Interviewer: The target is the molybdopterin synthase sulfur carrier subunit from Alphaproteobacteria: MKLLYFAWIRDDIGLDGEEISLPDGVKTVGELITLLKSRGDSYERGLRASEELKVAVNLEYANLDTPISDSDEVAFFPPVTGGKND

The starting binder is an antibody Fv: VH: EVQLVQSGAEVKKPGSSVKVSCKASGGPLKLSLISWVRQAPGQGLEWMGAISLLMDETNYAQKFQGRVTITADESTSTAYMELSSLRSEDTAVYYCARSESNDVVLQYWGQGTLVTVSS VL: NFMLTQPHSVSESPGKTVTISCTRSSGNIGSNFVQWYQQRPGSAPTTVIYEDNKRPSGVPDRFSGSIDSSSNSASLTISGLKTEDEADYYCQSNEDGTVHLIFGGGTKLTVL

In silico complex, binder last:
């Protein structure tokens, strides 16, 4: 699975993207976000307000319930444009 | 390298329309937000609207609603702004600017297109 | 809908420090990130500060941004002023939860 991080998400995580192997039992965008946030403080900060994050799966707009597979490319954008979520 | 290259200067008569192009390089247009910003002579920057292909959304400033149409062509990596019913006060330099999708930081700016509206 | 108010002009001598204010008329300046753009005569704007206080690559560290919640304002501070800093400066924010951009009126910086 290929991951892309944009805007302040990229700055907080410290990567513009990465490749991972999708674990068994992680089947939706929401479950993927939970997995990524468990990796450390930078991910938890970068993916904050995860219910409001904007996500694309294979260049198509997605929501938290969108199914994913290990072959997908998933892109993360800030939740509300220019908004601060503290 | 990211670049935005705009179409050349235009001279228009009142009541006509103008369509300015903005060709983007350095990444897929679908992952960008393209804003249009104008600047009348000696005046400040004024946001006109923006297009997001990923979100399938176009947003217009209230002042321009009904006169401005912003479009894009992914195959040519080109955004367009069309302003109709031109008046002398529409004389300005028109800029396109590029943000990452769903972002409000105008990271890259086109060179500007002077549109002159005169009789 | 809110306005961002900047002083029309500021001036200072080379080597000195100048601060340009950007005051939000309603709501909270801290609700959204503030950007600062520099525009030299005859040129397109360029970003000097983004997300309140971050500098793009290539922007010298003598440019800094800050937010003051008590005065509901953002500030651009330029230390060690150089003659090439003479330009127009614009702050920019957005309507809460939207891509609708709002620019300040602009400030002409003169370095004398």

Where do they meet?

Designer: Every structure and binding effect here is a computed prediction, not a measurement. Numbering is sequential along each chain, and residues without a chain label are the target's. The heavy chain covers a largely hydrophobic strand surface around Phe6, Ala56 and Phe77, with salt bridges to Arg10 and Glu60. The light chain meets helical Trp8 and Asp11, plus Lys84 in the tail.

Interviewer: Round one is heavy-chain Q107E, at a CDR-H3 glutamine that grazes Arg10. Does it show enhanced predicted affinity?

Designer: No, comparable. The glutamate finds no stable partner, so it probably lies too far out to pair with Arg10. The starting sequence remains the working design.

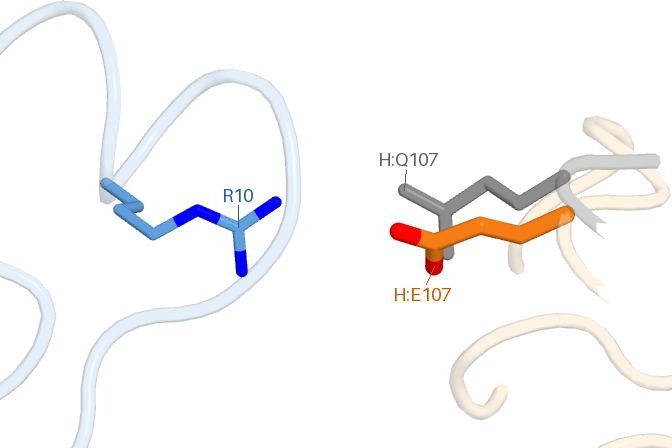
Heavy-chain Q107E near target Arg10, with the old side chain gray, the new one orange and the target blue. Here and below, any dashes link polar atoms that lie close in one sampled model; only those that persist from model to model count as bonds in the text.

Interviewer: Round two combines heavy-chain L31Y, M55F and E100D with light-chain N32S. The CDR-H1 leucine touches Leu59 and Phe77, and the CDR-H2 methionine Lys54 and Tyr61. The CDR-H3 glutamate engages Phe6, the Ala7 backbone and Arg10, while the CDR-L1 asparagine brushes Gly83 and Lys84. Should I expect binding to change?

Designer: Yes, for the better in the model, and all four are carried forward. The tyrosine adds Leu4, Phe6 and Ala75 and hydrogen-bonds to Glu73, plausibly suiting a hydrophobic patch with a polar rim. The phenylalanine keeps the same partners, and the aspartate adds packing against Ala7. Hydrogen bonds also join the serine's backbone to Lys84 and light-chain Tyr50 to Asp11. No mutation can take sole credit.

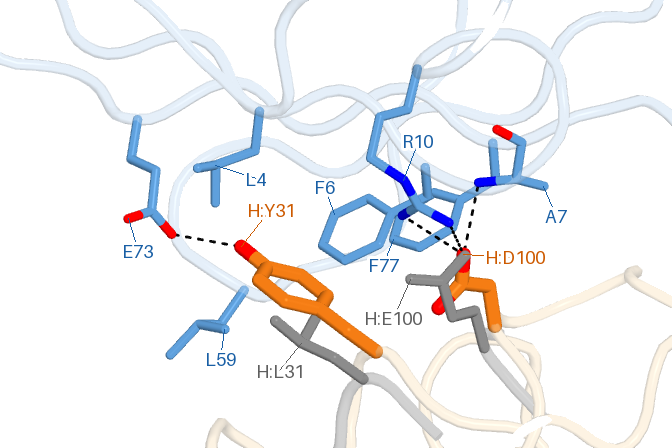
Heavy-chain L31Y and E100D with target Leu4, Phe6, Ala7, Arg10, Leu59, Glu73 and Phe77.

Interviewer: Round three is heavy-chain T58I in CDR-H2, with D103S and V104T in CDR-H3. Only the aspartate currently has a steady contact, with Ala7. Is this a gain-of-affinity combination?

Designer: Yes, predicted affinity improves, and all three join the working design. The isoleucine has no lasting contact, the serine skims Ala7, and the new threonine rests on Gly82. Holding the tail may help, though the effects aren't separated.

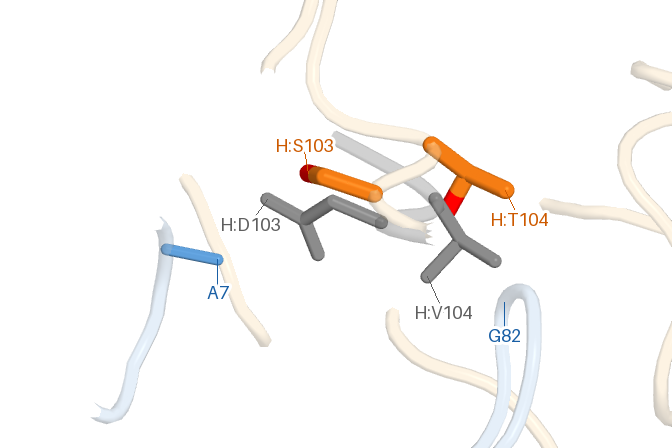
Heavy-chain D103S and V104T with target Ala7 and Gly82.

Interviewer: Round four makes heavy-chain D100E and T104V, at the Arg10 and Gly82 contacts. It adds light-chain D52N, at CDR-L2's salt bridge to Lys84, and light-chain V99I, at an unengaged CDR-L3 position. Does that improve recognition?

Designer: No, predicted recognition worsens. The glutamate keeps Arg10 and the isoleucine reaches Val80, but packing on Ala7, Pro78 and Gly82 slips. Lys84 loses its salt bridge and its hydrogen bond to light-chain Gly30. A looser tail may be the cost.

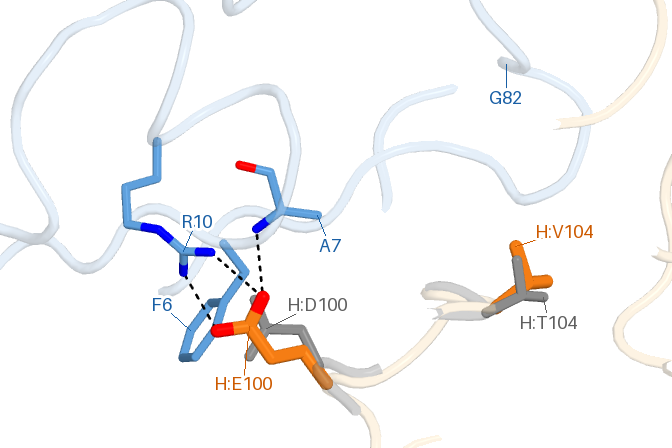
Heavy-chain D100E and T104V with target Phe6, Ala7, Arg10 and Gly82.

Interviewer: Round five brings heavy-chain Y31F, L54V and N102D, with light-chain G97Y. The tyrosine bonds to Glu73, and the CDR-H2 leucine lies against Ala56, Tyr61 and Phe77. The CDR-H3 asparagine bonds to Pro78's backbone, and the CDR-L3 glycine grazes Val80 and Thr81. Is affinity enhanced over the working design?

Designer: No, it's predicted to be greatly diminished. No reliable pose emerges, so there are no contacts to read. Chemically, both the phenylalanine and the aspartate give up a hydrogen-bond donor, which might matter.

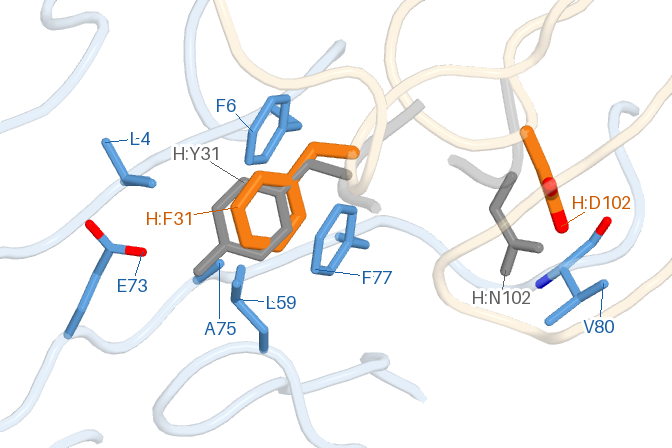
Heavy-chain Y31F and N102D with target residues including Phe6, Glu73, Phe77 and Val80.

Interviewer: Round six has heavy-chain Y31W and F55Y, at the hydrophobic patch and beside Lys54 and Tyr61. Light-chain N94F and T98R replace CDR-L3 residues lightly touching the tail around Gly82. Should I expect binding to stay intact, or change?

Designer: Expect a large change for the worse. The model can't place the antibody with confidence. Every side chain grows, so crowding is possible, but that's a guess.

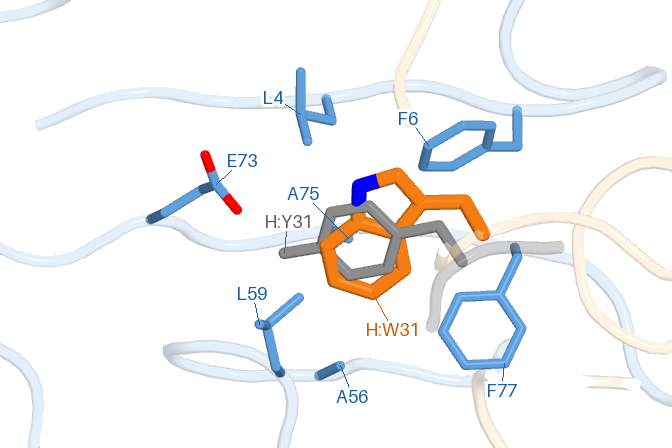
Heavy-chain Y31W with target residues including Leu4, Phe6, Leu59, Glu73 and Phe77.

Interviewer: Round seven is heavy-chain S52A, S101G, N102G and Q107E. The first serine has no steady partner and the second sits against Phe77. The asparagine holds Pro78, and the glutamine grazes Arg10. Is there a gain in affinity?

Designer: No, predicted affinity drops sharply. The glycines make only glancing contacts, and the alanine and glutamate no stable ones. Heavy-chain Pro28, Lys30 and Leu54 also lose Leu59, Glu60 and Tyr61, respectively. Adjacent glycines may leave CDR-H3 too flexible.

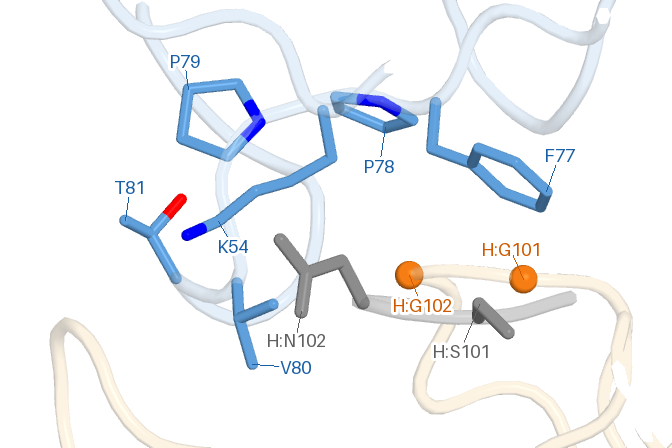
Heavy-chain N102G and S101G with target Lys54 and Phe77 through Thr81.

Interviewer: Round eight makes heavy-chain L54I and S101D, both at Phe77 contacts, and light-chain G30H and F33L, both at CDR-L1 contacts with Lys84. Do they confer improved recognition?

Designer: No, modelled recognition is far worse, despite new salt bridges from the aspartate to Arg10 and from heavy-chain Glu57 to Lys54. The new leucine also gains a backbone bond to Gly82. But the isoleucine and aspartate both leave Phe77, the histidine hardly reaches Lys84, and heavy-chain Lys30 loses its bonds to Leu59 and Glu60. The new contacts apparently don't repay those losses.

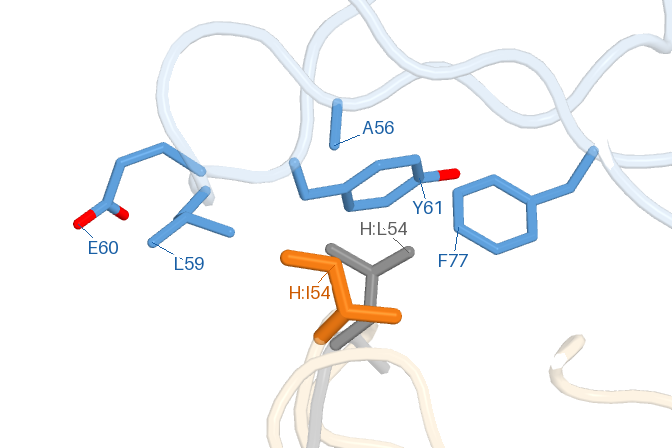
Heavy-chain L54I with target Ala56, Leu59, Glu60, Tyr61 and Phe77.

Interviewer: Round nine has heavy-chain Y31I and N102E, at the hydrophobic patch and Pro78. Light-chain F33H replaces a ring against Gly83 and Lys84, and light-chain Y50N a framework tyrosine bonded to Asp11. Does this variant show enhanced affinity?

Designer: No, predicted affinity is much diminished, with no trustworthy pose. Replacing three large rings could cost packing, but I can't single out a cause.

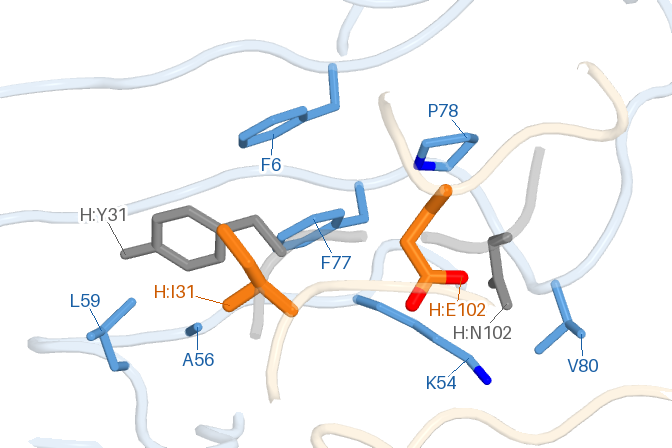
Heavy-chain N102E and Y31I with target residues including Phe6, Leu59, Phe77 and Pro78.

Interviewer: Round ten is heavy-chain S101G alone, at the serine against Phe77. Should I expect it to leave binding intact?

Designer: No, expect a large change for the worse. The glycine only brushes Phe6 and Phe77. Heavy-chain Asp100 loses its Ala7 hydrogen bond, and the Glu60 salt bridge goes too. This small serine probably helps set the loop's shape as well as touching the target.

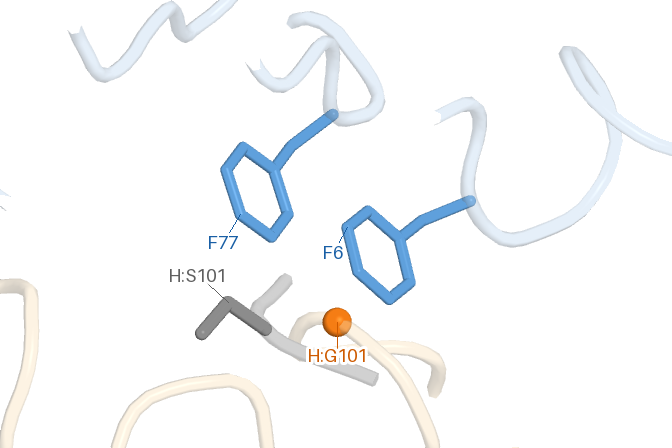
Heavy-chain S101G with target Phe6 and Phe77.

Interviewer: Round eleven, heavy-chain F55M, restores methionine where the ring meets Lys54 and Tyr61. Is that a gain-of-affinity mutation?

Designer: No, it reduces predicted affinity. Methionine keeps only Tyr61, and heavy-chain Pro28 and Lys30 lose contacts at Leu59 and Glu60. The stiffer ring may brace this edge of the interface.

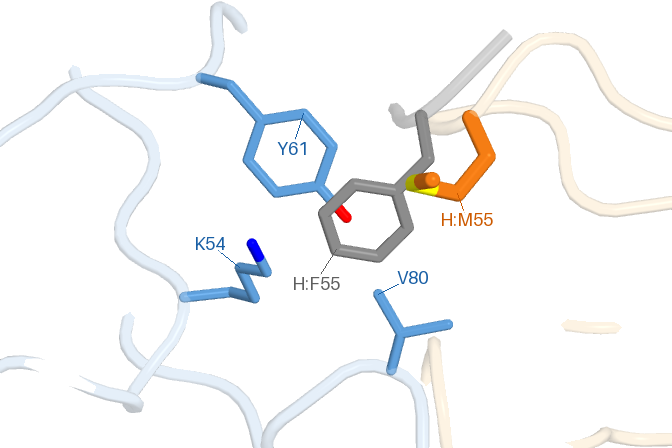
Heavy-chain F55M with target Lys54, Tyr61 and Val80.

Interviewer: Round twelve combines heavy-chain Y31F and S101K, both at Phe77 contacts, with light-chain F33W and G97A. Those light-chain residues rest on Gly83 and Lys84, and skim Val80 and Thr81, respectively. Does recognition improve?

Designer: No, it worsens greatly in the prediction, and the pose is uncertain. Losing the hydroxyl that reaches Glu73, or putting lysine near Arg10, could contribute.

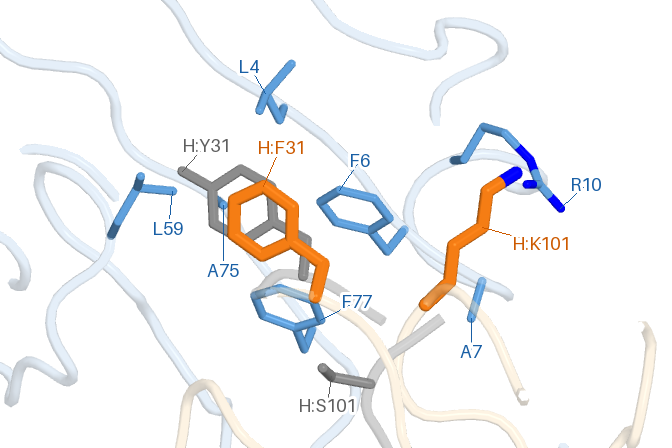
Heavy-chain Y31F and S101K with target residues including Phe6, Arg10, Leu59 and Phe77.

Interviewer: Round thirteen is light-chain N94T, at an asparagine that just reaches Gly82. Is affinity enhanced?

Designer: No, computed affinity is diminished. The threonine has no steady target contact, and so small a difference in contacts doesn't explain the result.

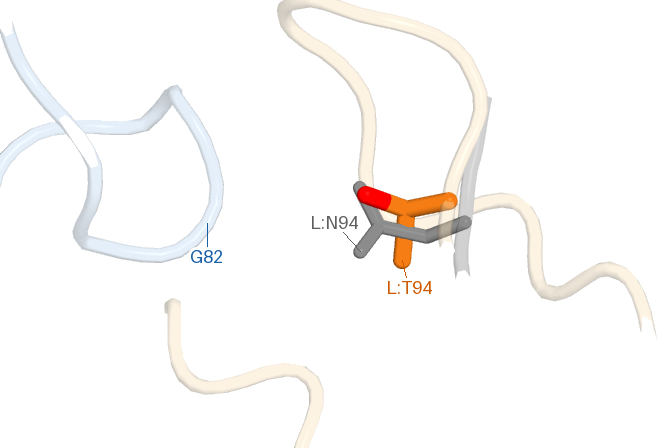
Light-chain N94T with target Gly82.

Interviewer: Round fourteen is heavy-chain Y31G, at the tyrosine spanning the hydrophobic patch and Glu73. Should I expect binding to change?

Designer: Yes, it's predicted to be far worse, with no dependable pose. This mutation stands alone, so it suggests that the side chain anchors the interface, although glycine may also loosen CDR-H1.

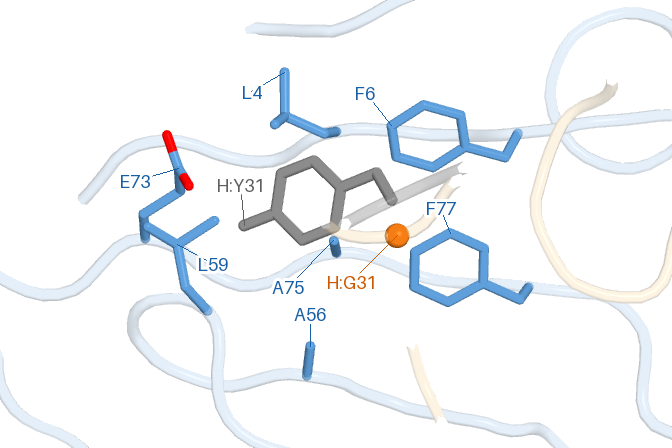
Heavy-chain Y31G laid onto the earlier design's pose, with target residues including Leu4, Phe6, Leu59, Glu73 and Phe77.

Interviewer: Round fifteen is heavy-chain L54Y, at the leucine touching Ala56, Tyr61 and Phe77. Is it a gain-of-affinity mutation?

Designer: No, predicted affinity falls steeply. Tyrosine keeps Ala56 and Phe77 but loses Tyr61, and CDR-H1 contacts with Leu59 and Glu60 break. Leucine's shape seems to fit here, whereas the larger ring may displace its neighbours.

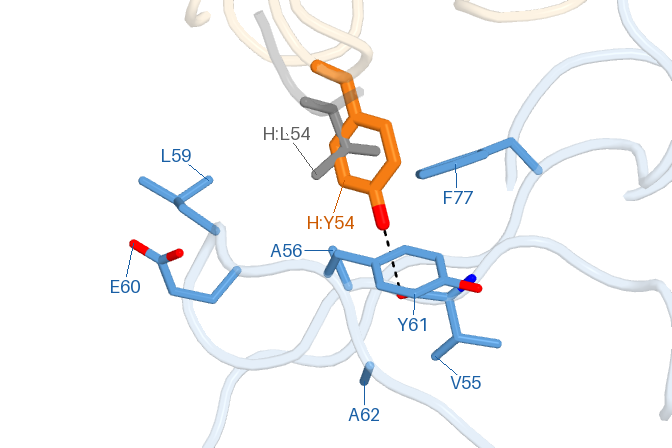
Heavy-chain L54Y with target residues including Ala56, Leu59, Glu60, Tyr61 and Phe77.

Interviewer: Round sixteen has heavy-chain F55L, at the ring beside Lys54 and Tyr61, and heavy-chain D100M, at the aspartate bonded to Ala7 and Arg10. Light-chain E51W replaces a CDR-L2 glutamate touching Trp8 near the like-charged Asp11. Do they confer improved recognition?

Designer: No, predicted recognition is much worse, and no convincing pose forms. Methionine can't make the Arg10 salt bridge, which may outweigh any relief of repulsion, but the other mutations could also be responsible.

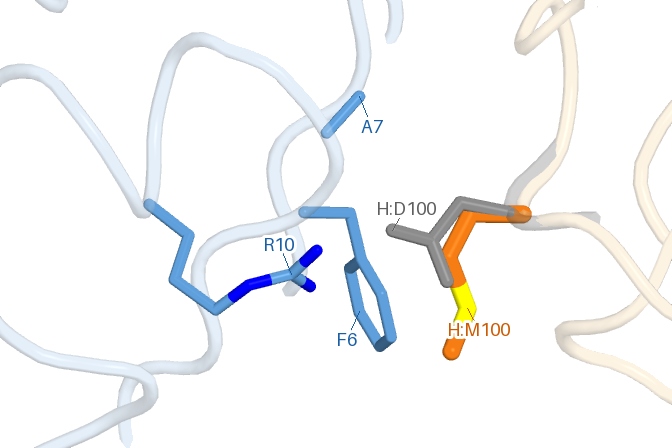
Heavy-chain D100M laid onto the earlier design's pose, with target Phe6, Ala7 and Arg10.

Interviewer: Round seventeen is heavy-chain L53P, at a CDR-H2 leucine with no stable target contact. Does it show enhanced affinity over the working design?

Designer: Yes, predicted affinity is enhanced, and the mutation is kept. Proline has no steady partner either, so direct contact doesn't explain the gain. It may stiffen the loop that presents heavy-chain Leu54 and Phe55.

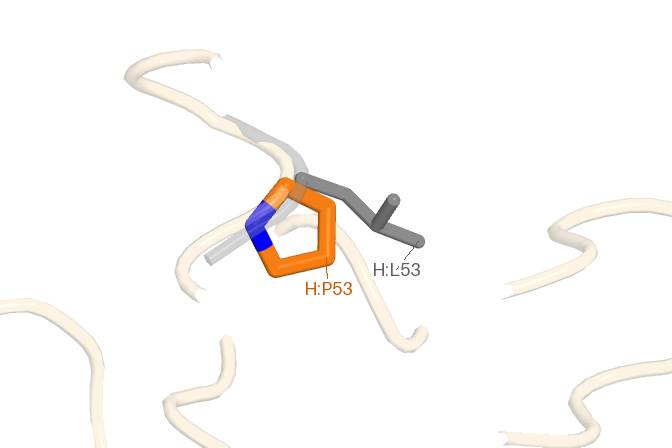
Heavy-chain L53P, with no target residue close enough to be drawn.

Interviewer: Which design comes out best overall?

Designer: That one, with a confidently modelled interface and far better predicted binding than the start. It carries heavy-chain L31Y, L53P, M55F, T58I, E100D, D103S and V104T, plus light-chain N32S.

Its sequence is: VH: EVQLVQSGAEVKKPGSSVKVSCKASGGPLKYSLISWVRQAPGQGLEWMGAISPLFDEINYAQKFQGRVTITADESTSTAYMELSSLRSEDTAVYYCARSDSNSTVLQYWGQGTLVTVSS VL: NFMLTQPHSVSESPGKTVTISCTRSSGNIGSSFVQWYQQRPGSAPTTVIYEDNKRPSGVPDRFSGSIDSSSNSASLTISGLKTEDEADYYCQSNEDGTVHLIFGGGTKLTVL

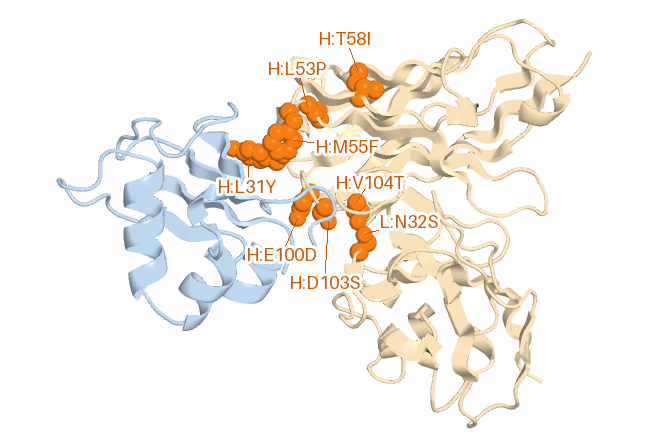
The whole final complex, with the target pale blue, the binder pale orange and side chains that differ from the start as orange spheres.

Interviewer: What does this target want from a binder?

Designer: The predictions favor fitted packing on the strands. That means heavy-chain Tyr31 covering the hydrophobic patch and reaching Glu73, and small heavy-chain Ser101 against Phe77. In CDR-H2, it means aliphatic heavy-chain Leu54 and aromatic heavy-chain Phe55, preceded by proline.

Around that core, they favor complementary charges: heavy-chain Asp100 for Arg10, heavy-chain Lys30 for Glu60, light-chain Asp52 for Lys84, and light-chain Lys54 for Asp11. Polar heavy-chain Asn102 and Thr104, with aromatic light-chain Phe33, hold the tail. These assignments rest on contacts and grouped mutations, so they're less certain.

Single mutations argue against glycine at heavy-chain 31 or 101, tyrosine at heavy-chain 54, methionine at heavy-chain 55, and threonine at light-chain 94. The predictions also disfavor gaining new contacts at the expense of those with Phe77, Leu59 and Glu60.